The target is a ribosomal protein eL8/eL30/eS12/Gadd45 domain-containing protein.

Target sequence: MRDKVFSYLGFAARTRNLVTGYNTCIMMMEKRKVKLLILTKDLAENTVKKMLQQCNKSNVEYRIFGSSDELSQITGKTGKGIFGITDQHFAEIICKEIDRIQSEKEGF

Starting minibinder: SPEEGYEDFAPLSAEELAEVFRWLVEKGRRGQVSPRIGREARRLLRRIRRLSARERARELARILA

In silico complex, binder last:
């Protein structure tokens, strides 16, 4: 069974509340449109560092979660590792679901 | 699965889908999704408890298609 977080991400994508890609997410953070940035665990360290610097500059919540394969399928694309949620309500739900999943995996 | 859109929403409970449907109704009122999507979501909210989990996911996928 798929985690519920992928259902919410799919919903956000279909309602145009999800943006993806390095340059697009930087631009949208500068415009204060991104409410949660998701970075996949398989991103290069330099890419993660640059994106987190922008998140801190723009005061954007972020989570490191999932793989490029898992999350790219949601958008019908390949090779995506950077996802911006642009709706506050879904950003909060998705953040809570990510935290629940990661807390369960860290039970020790 | 030939029902890939359905599978995206299958994990959500009736309560979780009801929240999504309420959000769609509100977005439709504000012009942030089409009015059709808002109306369909409102209709489904009235009968969501009578649908199986599979039926609920299928209806959400259909509305968003």
């Amino acid at each position: 069974m798929r985690d519920k977080v992928f259902s919410y991400l799919g919903f956000a994508a279909r309602t145009r509340n999800l943006v993806t890609g390095y340059n697009t997410c930087i631009m949208m953070m500068e415009k204060r449109k991104v409410k949660l940035l998701i970075l996949t665990k398989d991103l290069a360290e330099n890419t993660v560092k640059k994106m987190l610097q922008q998140c801190n500059k723009s005061n954007v919540e972020y989570r490191i979660f999932g793989s490029s394969d898992e999350l790219s399928q949601i958008t019908g694309k390949t090779g995506k590792g950077i996802f911006g949620i642009t709706d506050q309500h879904f950003a909060e739900i998705i953040c809570k679901e990510i935290d629940r999943i990661q807390s369960e995996k860290e039970g020790f | 699965s030939p029902e890939e859109g359905y599978e995206d929403f299958a994990p959500l409970s009736a309560e979780e889908l009801a929240e999504v449907f309420r959000w769609l109704v509100e977005k439709g009122r504000r012009g942030q999704v089409s009015p059709r999507i808002g109306r369909e979501a409102r209709r489904l909210l009235r009968r969501i408890r009578r649908l199986s989990a599979r039926e609920r996911a299928r209806e959400l996928a259909r509305i968003l298609a």

All structures and binding effects described here are computed predictions, not measurements.

## Variant 1: L12F/L60Y

In the starting design, our first reference, the binder's loop residue L12 lies against target K4, S7 and Y8, and L60 in helix 4 touches target F11. Making both aromatic is strongly disfavored by the calculation. No reliable bound arrangement emerges. The rings may be too bulky, but this pair alone cannot tell us which swap is responsible.

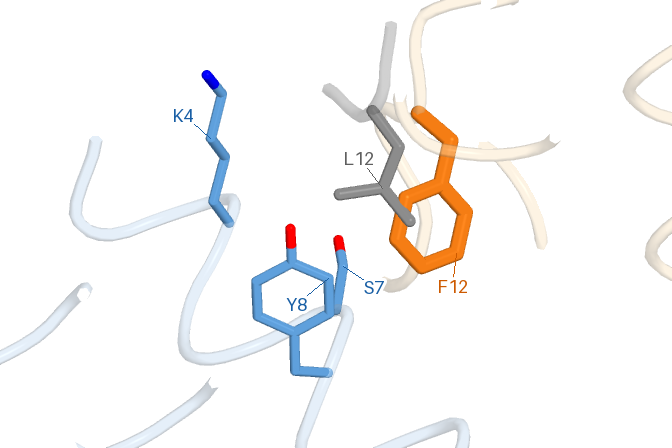
L12F beside target K4, S7 and Y8, with the old side chain gray, the new one orange and target residues blue. The close-ups each come from a single predicted structure, whose polar contacts are dashed; the text counts only contacts that most of the models share.

## Variant 2: E16Y

E16, in binder helix 2, rests against target K4 and forms a salt bridge with it, though it also sits near the like charge of target E97. Tyrosine here is predicted to weaken binding greatly. The binder cannot be placed with confidence; plausibly, pairing with the lysine is worth more than relief from the nearby acid.

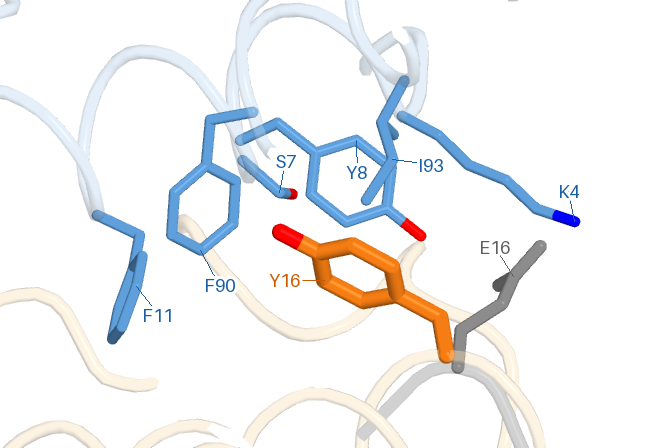
E16Y laid onto the reference pose, with target K4, S7, Y8, F11, F90 and I93.

## Variant 3: L12N

This swap puts a polar amide of similar size in place of the leucine that meets target K4, S7 and Y8. The calculation heavily disfavors it and finds no dependable pose. Asparagine is probably a poor partner for the tyrosine ring and the hydrocarbon stem of the lysine.

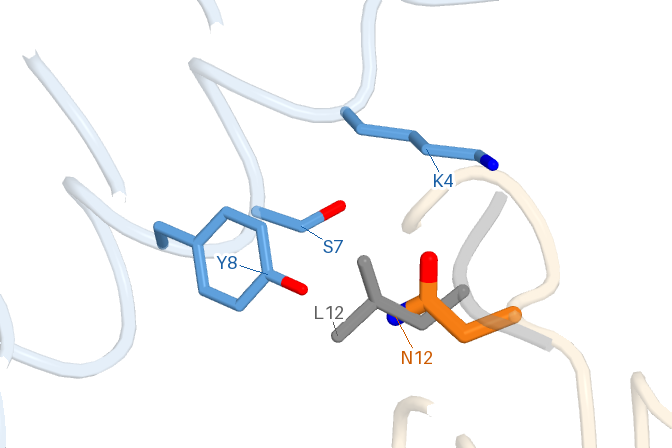
L12N superimposed on the reference pose, near target K4, S7 and Y8.

## Variant 4: F9D

The ring of F9, in binder helix 1, contacts target S7, F11 and R14. With aspartate there, predicted binding is much weaker, and the docking becomes uncertain. An acid might seem a natural match for the arginine, but it likely cannot replace the broad nonpolar face that phenylalanine offers.

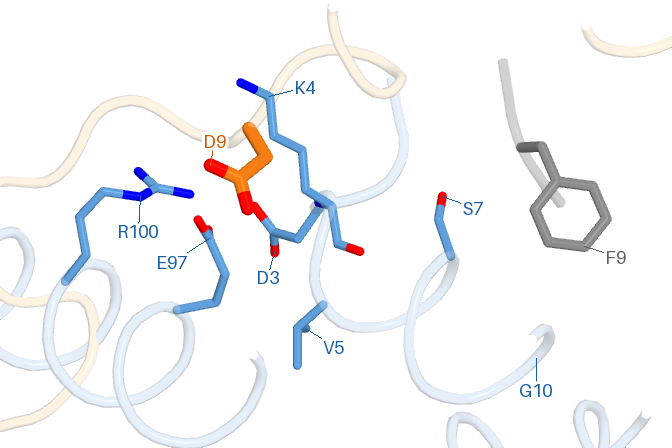
F9D laid onto the reference pose, with target residues including K4, S7 and G10.

## Variant 5: L12F

Here the loop leucine over target K4, S7 and Y8 becomes phenylalanine with no accompanying swap. This is predicted to weaken binding, and it gives no trustworthy pose. Since both asparagine and phenylalanine lose ground, the site seems to select for leucine's shape as well as its hydrophobicity. The penalty is smaller than in variant 1, suggesting that L60Y adds a cost there.

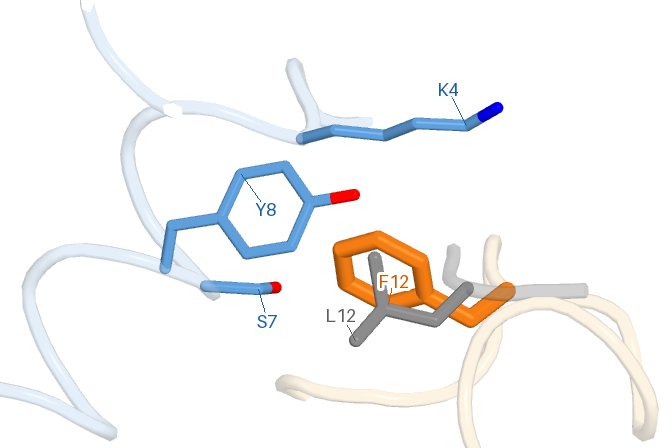
L12F with target K4, S7 and Y8.

## Variant 6: D8E/L60D

D8, in binder helix 1, forms salt bridges with target R2 and R14 and a backbone hydrogen bond to S7, while binder L60 leans on target F11. Lengthening the acid and charging the leucine position is disfavored by the calculation. The new contacts cannot be read reliably. A carboxylate beside F11 is a reasonable suspect, though neither swap is tested alone.

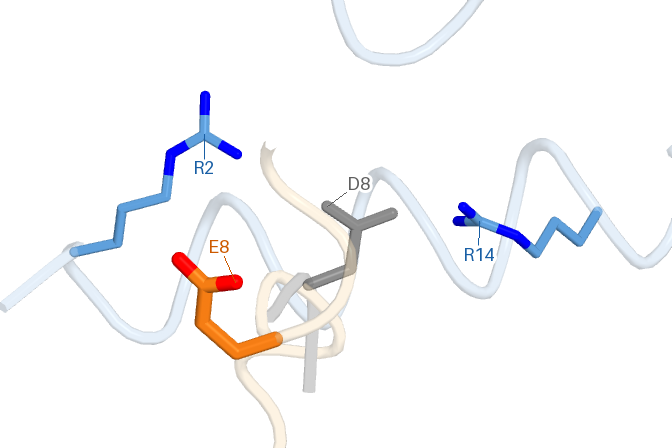
D8E overlaid on the reference pose, with target R2 and R14.

## Variant 7: L24M

L24 reaches from binder helix 2 to target F11. Methionine leaves predicted binding essentially unchanged, so the swap is not kept. M24 retains F11 and adds target T15. Elsewhere, binder L17 and W23 pick up target F11 and I93 respectively, while binder E19 loses target H89. A flexible nonpolar chain appears acceptable here, with gains and losses perhaps cancelling.

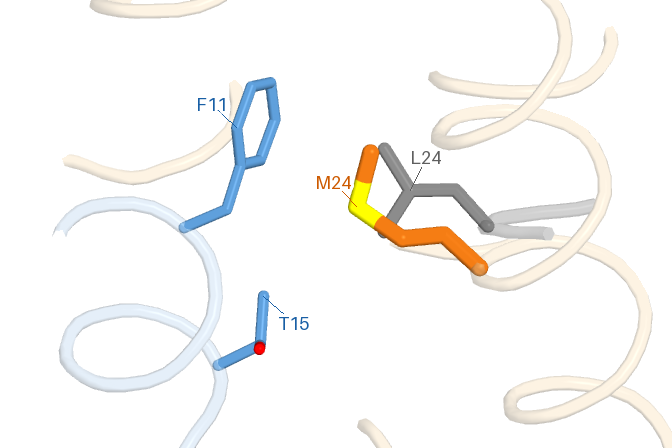
L24M next to target F11 and T15.

## Variant 8: F9A/E16D

One swap removes the binder ring that covers target S7, F11 and R14; the other shortens the acid paired with target K4. Together they are predicted to weaken binding. The complex is poorly defined, so the cause could be lost packing, a salt bridge that no longer reaches, or both.

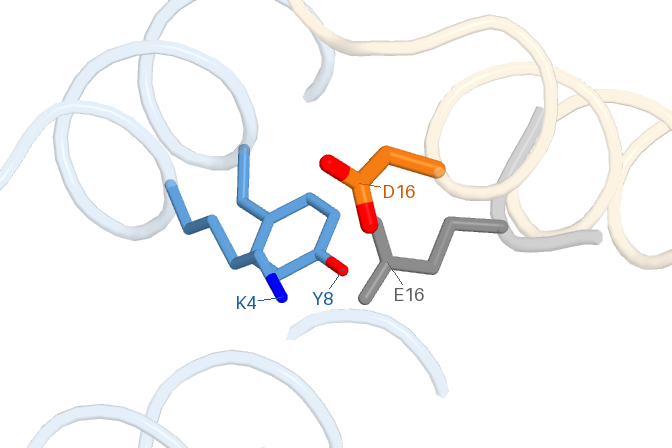
E16D with target K4 and Y8.

## Variant 9: K27M

K27, in binder helix 2, makes a salt bridge with target D87. Trading it for methionine is strongly favored by the calculation, and this variant becomes the reference. M27 settles against target F11, T15 and F90. The salt bridge goes, as do the contacts of binder E19 with target H89 and binder W23 with target T15. Covering two phenylalanines probably repays more than a charge pair that must compete with water.

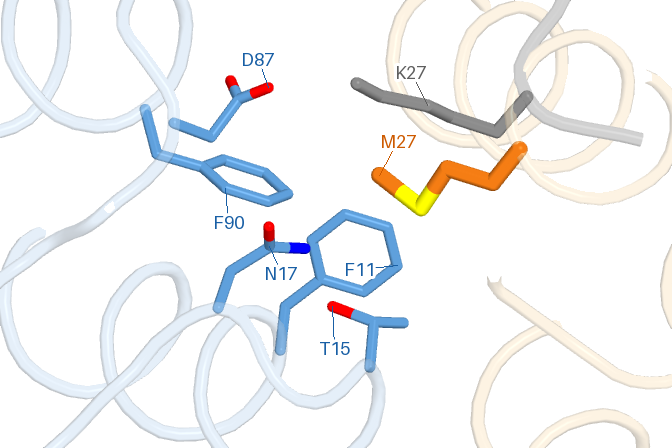
K27M among target F11, T15, N17, D87 and F90.

## Variant 10: V20R

In the K27M reference, V20 of helix 2 touches target F11. Arginine at this position is predicted to weaken binding sharply, leaving no convincing placement for the binder. The likely difficulty is fitting a long, charged side chain into a nonpolar part of the interface.

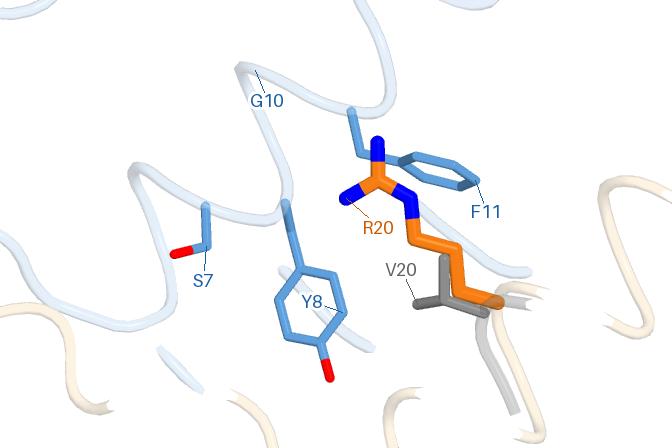
V20R laid onto the reference pose, with target S7, Y8, G10 and F11.

## Variant 11: P11I/W23I

The binder's loop proline P11 contacts target D3 and K4, and W23 in helix 2 spans target F11, H89 and F90. The calculation strongly disfavors turning both into isoleucine. I11 meets target M1 and K4, while I23 keeps H89 and F90 but misses F11. Binder L12 and L17 gain contact with F11 as L24 loses it, and binder D8 loses its bridge to target R14. Either swap could drive this rearrangement.

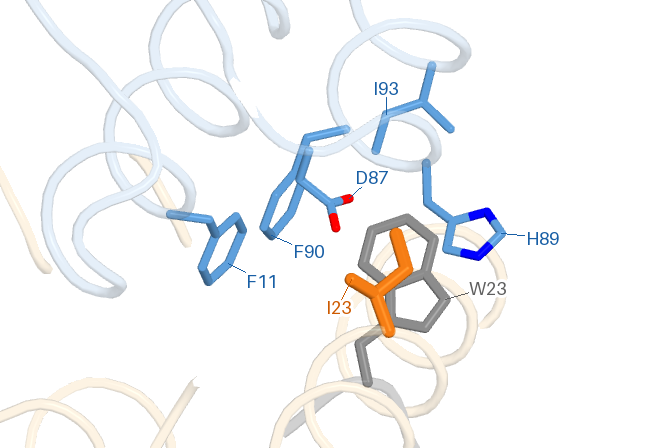
W23I in the double swap, with target F11, D87, H89, F90 and I93.

## Variant 12: L64E

L64, in binder helix 4, lies against target F11 and R14. Glutamate brings a large drop in predicted binding, with no well-determined complex. Any attraction to the arginine is presumably outweighed by losing nonpolar cover on F11 and stripping water from a carboxylate.

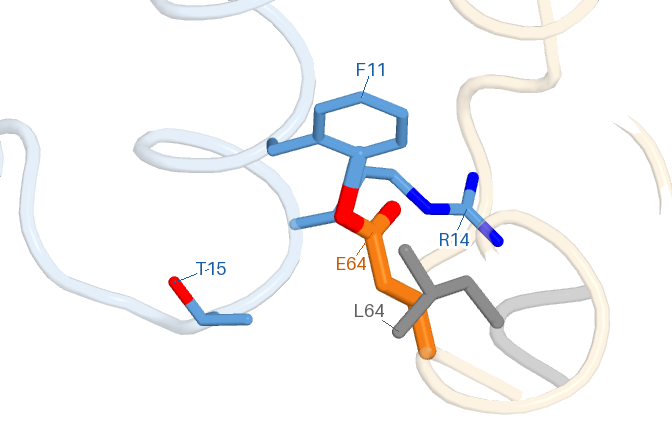
L64E beside target F11, R14 and T15.

## Variant 13: W23I

Now only the tryptophan across target F11, H89 and F90 is replaced. Isoleucine is again heavily disfavored by the calculation, so it needs no help from P11I to do damage. I23 still touches H89 and F90, but both it and binder L24 lose F11. New contacts, including binder L12 with target F11 and binder V20 with target Y8, do not compensate. Isoleucine's beta-branched shape may sit awkwardly here and disturb how helix 2 meets F11.

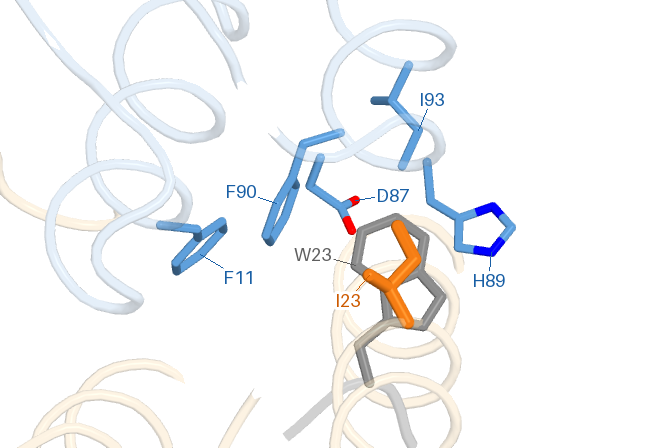
W23I alone, with target F11, D87, H89, F90 and I93.

## Variant 14: L24Y

This variant sets a tyrosine where binder L24 meets target F11. It is predicted to weaken binding. Y24 actually touches more, contacting target F11, T15 and F90 and hydrogen bonding to the F11 backbone. However, the binder shifts, and its D8 loses the salt bridge to target R14. Making room for the ring seems to cost more than the added contacts return.

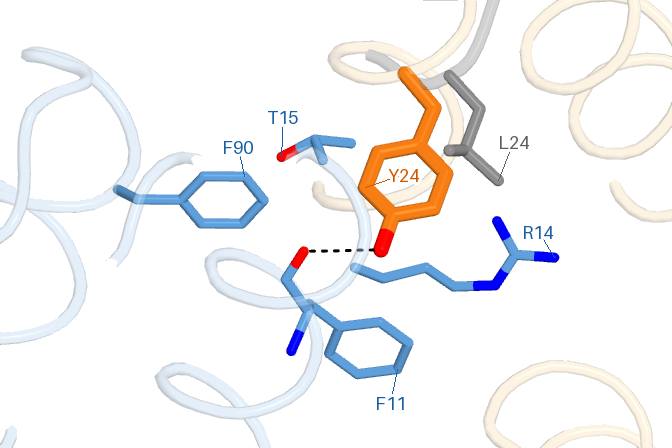
L24Y with target F11, R14, T15 and F90.

## Variant 15: L24D

The same leucine on target F11 now becomes aspartate. Computed binding is far weaker, and no credible pose is found. Taken with methionine and tyrosine, this suggests that position 24 prefers a medium-sized nonpolar side chain and tolerates a short acid even less than extra bulk.

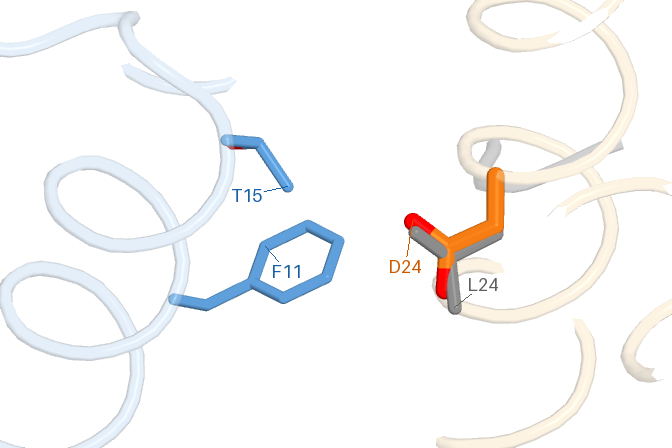
L24D superimposed on the reference pose, near target F11 and T15.

## Variant 16: P11H

Histidine replaces the binder's loop proline, which rests on target D3 and K4. The swap is predicted to weaken binding substantially. H11 keeps only the D3 contact. Beyond touching K4, proline restricts the backbone and may hold the loop so that neighboring L12 is well placed, although the contacts alone do not establish that.

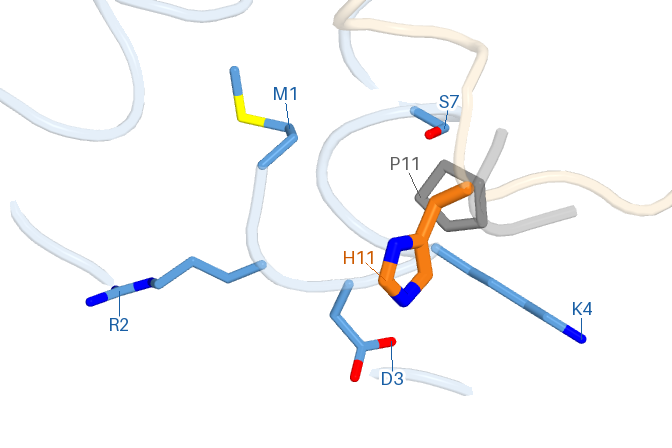
P11H with target M1, R2, D3, K4 and S7.

## Variant 17: V20L

Binder V20, in contact with target F11, grows by one carbon to leucine. The calculation favors the swap, and it joins K27M in the reference. L20 reaches both F11 and F90. Hydrogen bonds also appear from binder W23 to target H89 and from binder Q32 to the backbone of target T15, and binder E16 is no longer close to target E97. Leucine probably fills the space by the two rings better, and it generally suits a helix better than valine.

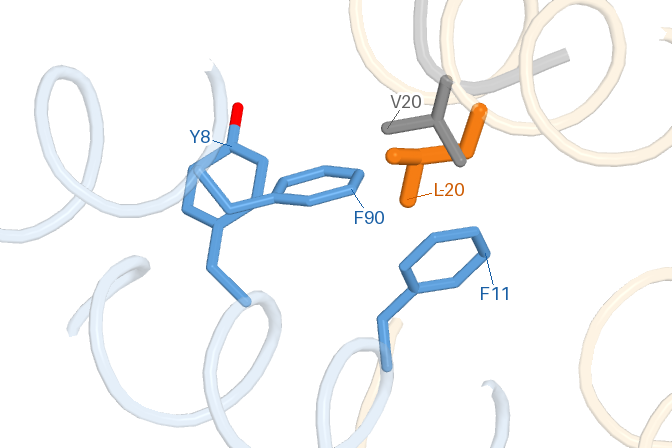
V20L beside target Y8, F11 and F90.

## Variant 18: D8L/W23S

Binder D8 holds salt bridges to target R2 and R14 and a backbone hydrogen bond to S7. Binder W23 now touches target H89 and F90 and hydrogen bonds to H89. Swapping them for leucine and serine is predicted to strengthen binding, and both changes are kept.

L8 preserves the backbone bond and nestles against target S7, G10 and I74. S23 retains F90, and binder R30 gains a salt bridge to target D87. Nonpolar packing may again outweigh charge pairs, and the tryptophan may be easier to spare now that it no longer touches F11. Neither swap is isolated, so the credit belongs to the pair.

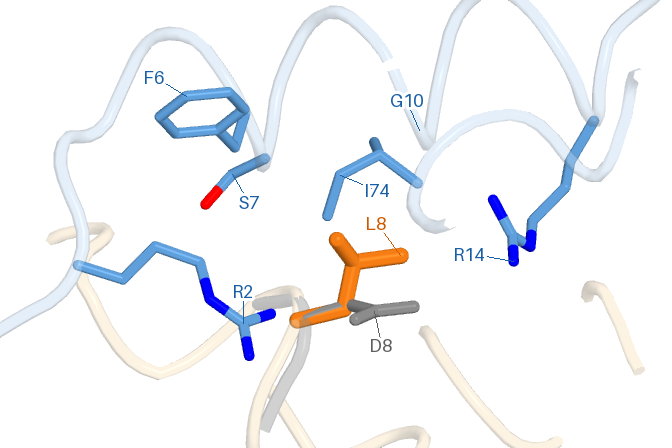
D8L among target R2, F6, S7, G10, R14 and I74.

## The final design

The best design overall carries D8L/V20L/W23S/K27M. It is predicted to bind far more strongly than the start, and its interface is modelled with confidence.

Final sequence: SPEEGYELFAPLSAEELAELFRSLVEMGRRGQVSPRIGREARRLLRRIRRLSARERARELARILA

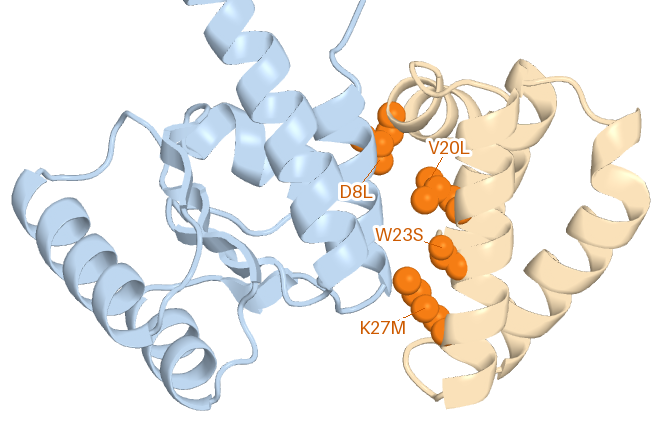
The final complex, with the target pale blue, the binder pale orange and side chains that differ from the start as orange spheres.

## What this target wants

The predictions favor well-fitted nonpolar cover over target F11 and nearby F90. Binder F9, L20, L24, M27, L60 and L64 all converge on F11, and the two single swaps that improve predicted binding, V20L and K27M, each reach both rings. Position 24 accepts leucine or methionine. Position 23 appears to depend on context: isoleucine is disfavored, yet serine is accommodated alongside L8 and L20.

Around target K4, S7 and Y8, the calculation prefers that the binder keep proline at 11, leucine at 12 and glutamate at 16, the last paired with K4. Position 8 need not be acidic, since leucine there can reach target G10 and I74. In the final model, polar contacts complete the interface, with binder R30 meeting target D87 and binder G31 and Q32 hydrogen bonding along target T15 to N17, though no swap tests these.

The predictions argue against charges facing F11, as at binder positions 9, 20, 24 and 64, and against aromatic replacements at 12, 16 and 24. Around this patch they favor medium-sized hydrophobic side chains that fit without displacing the binder, even at the price of a salt bridge.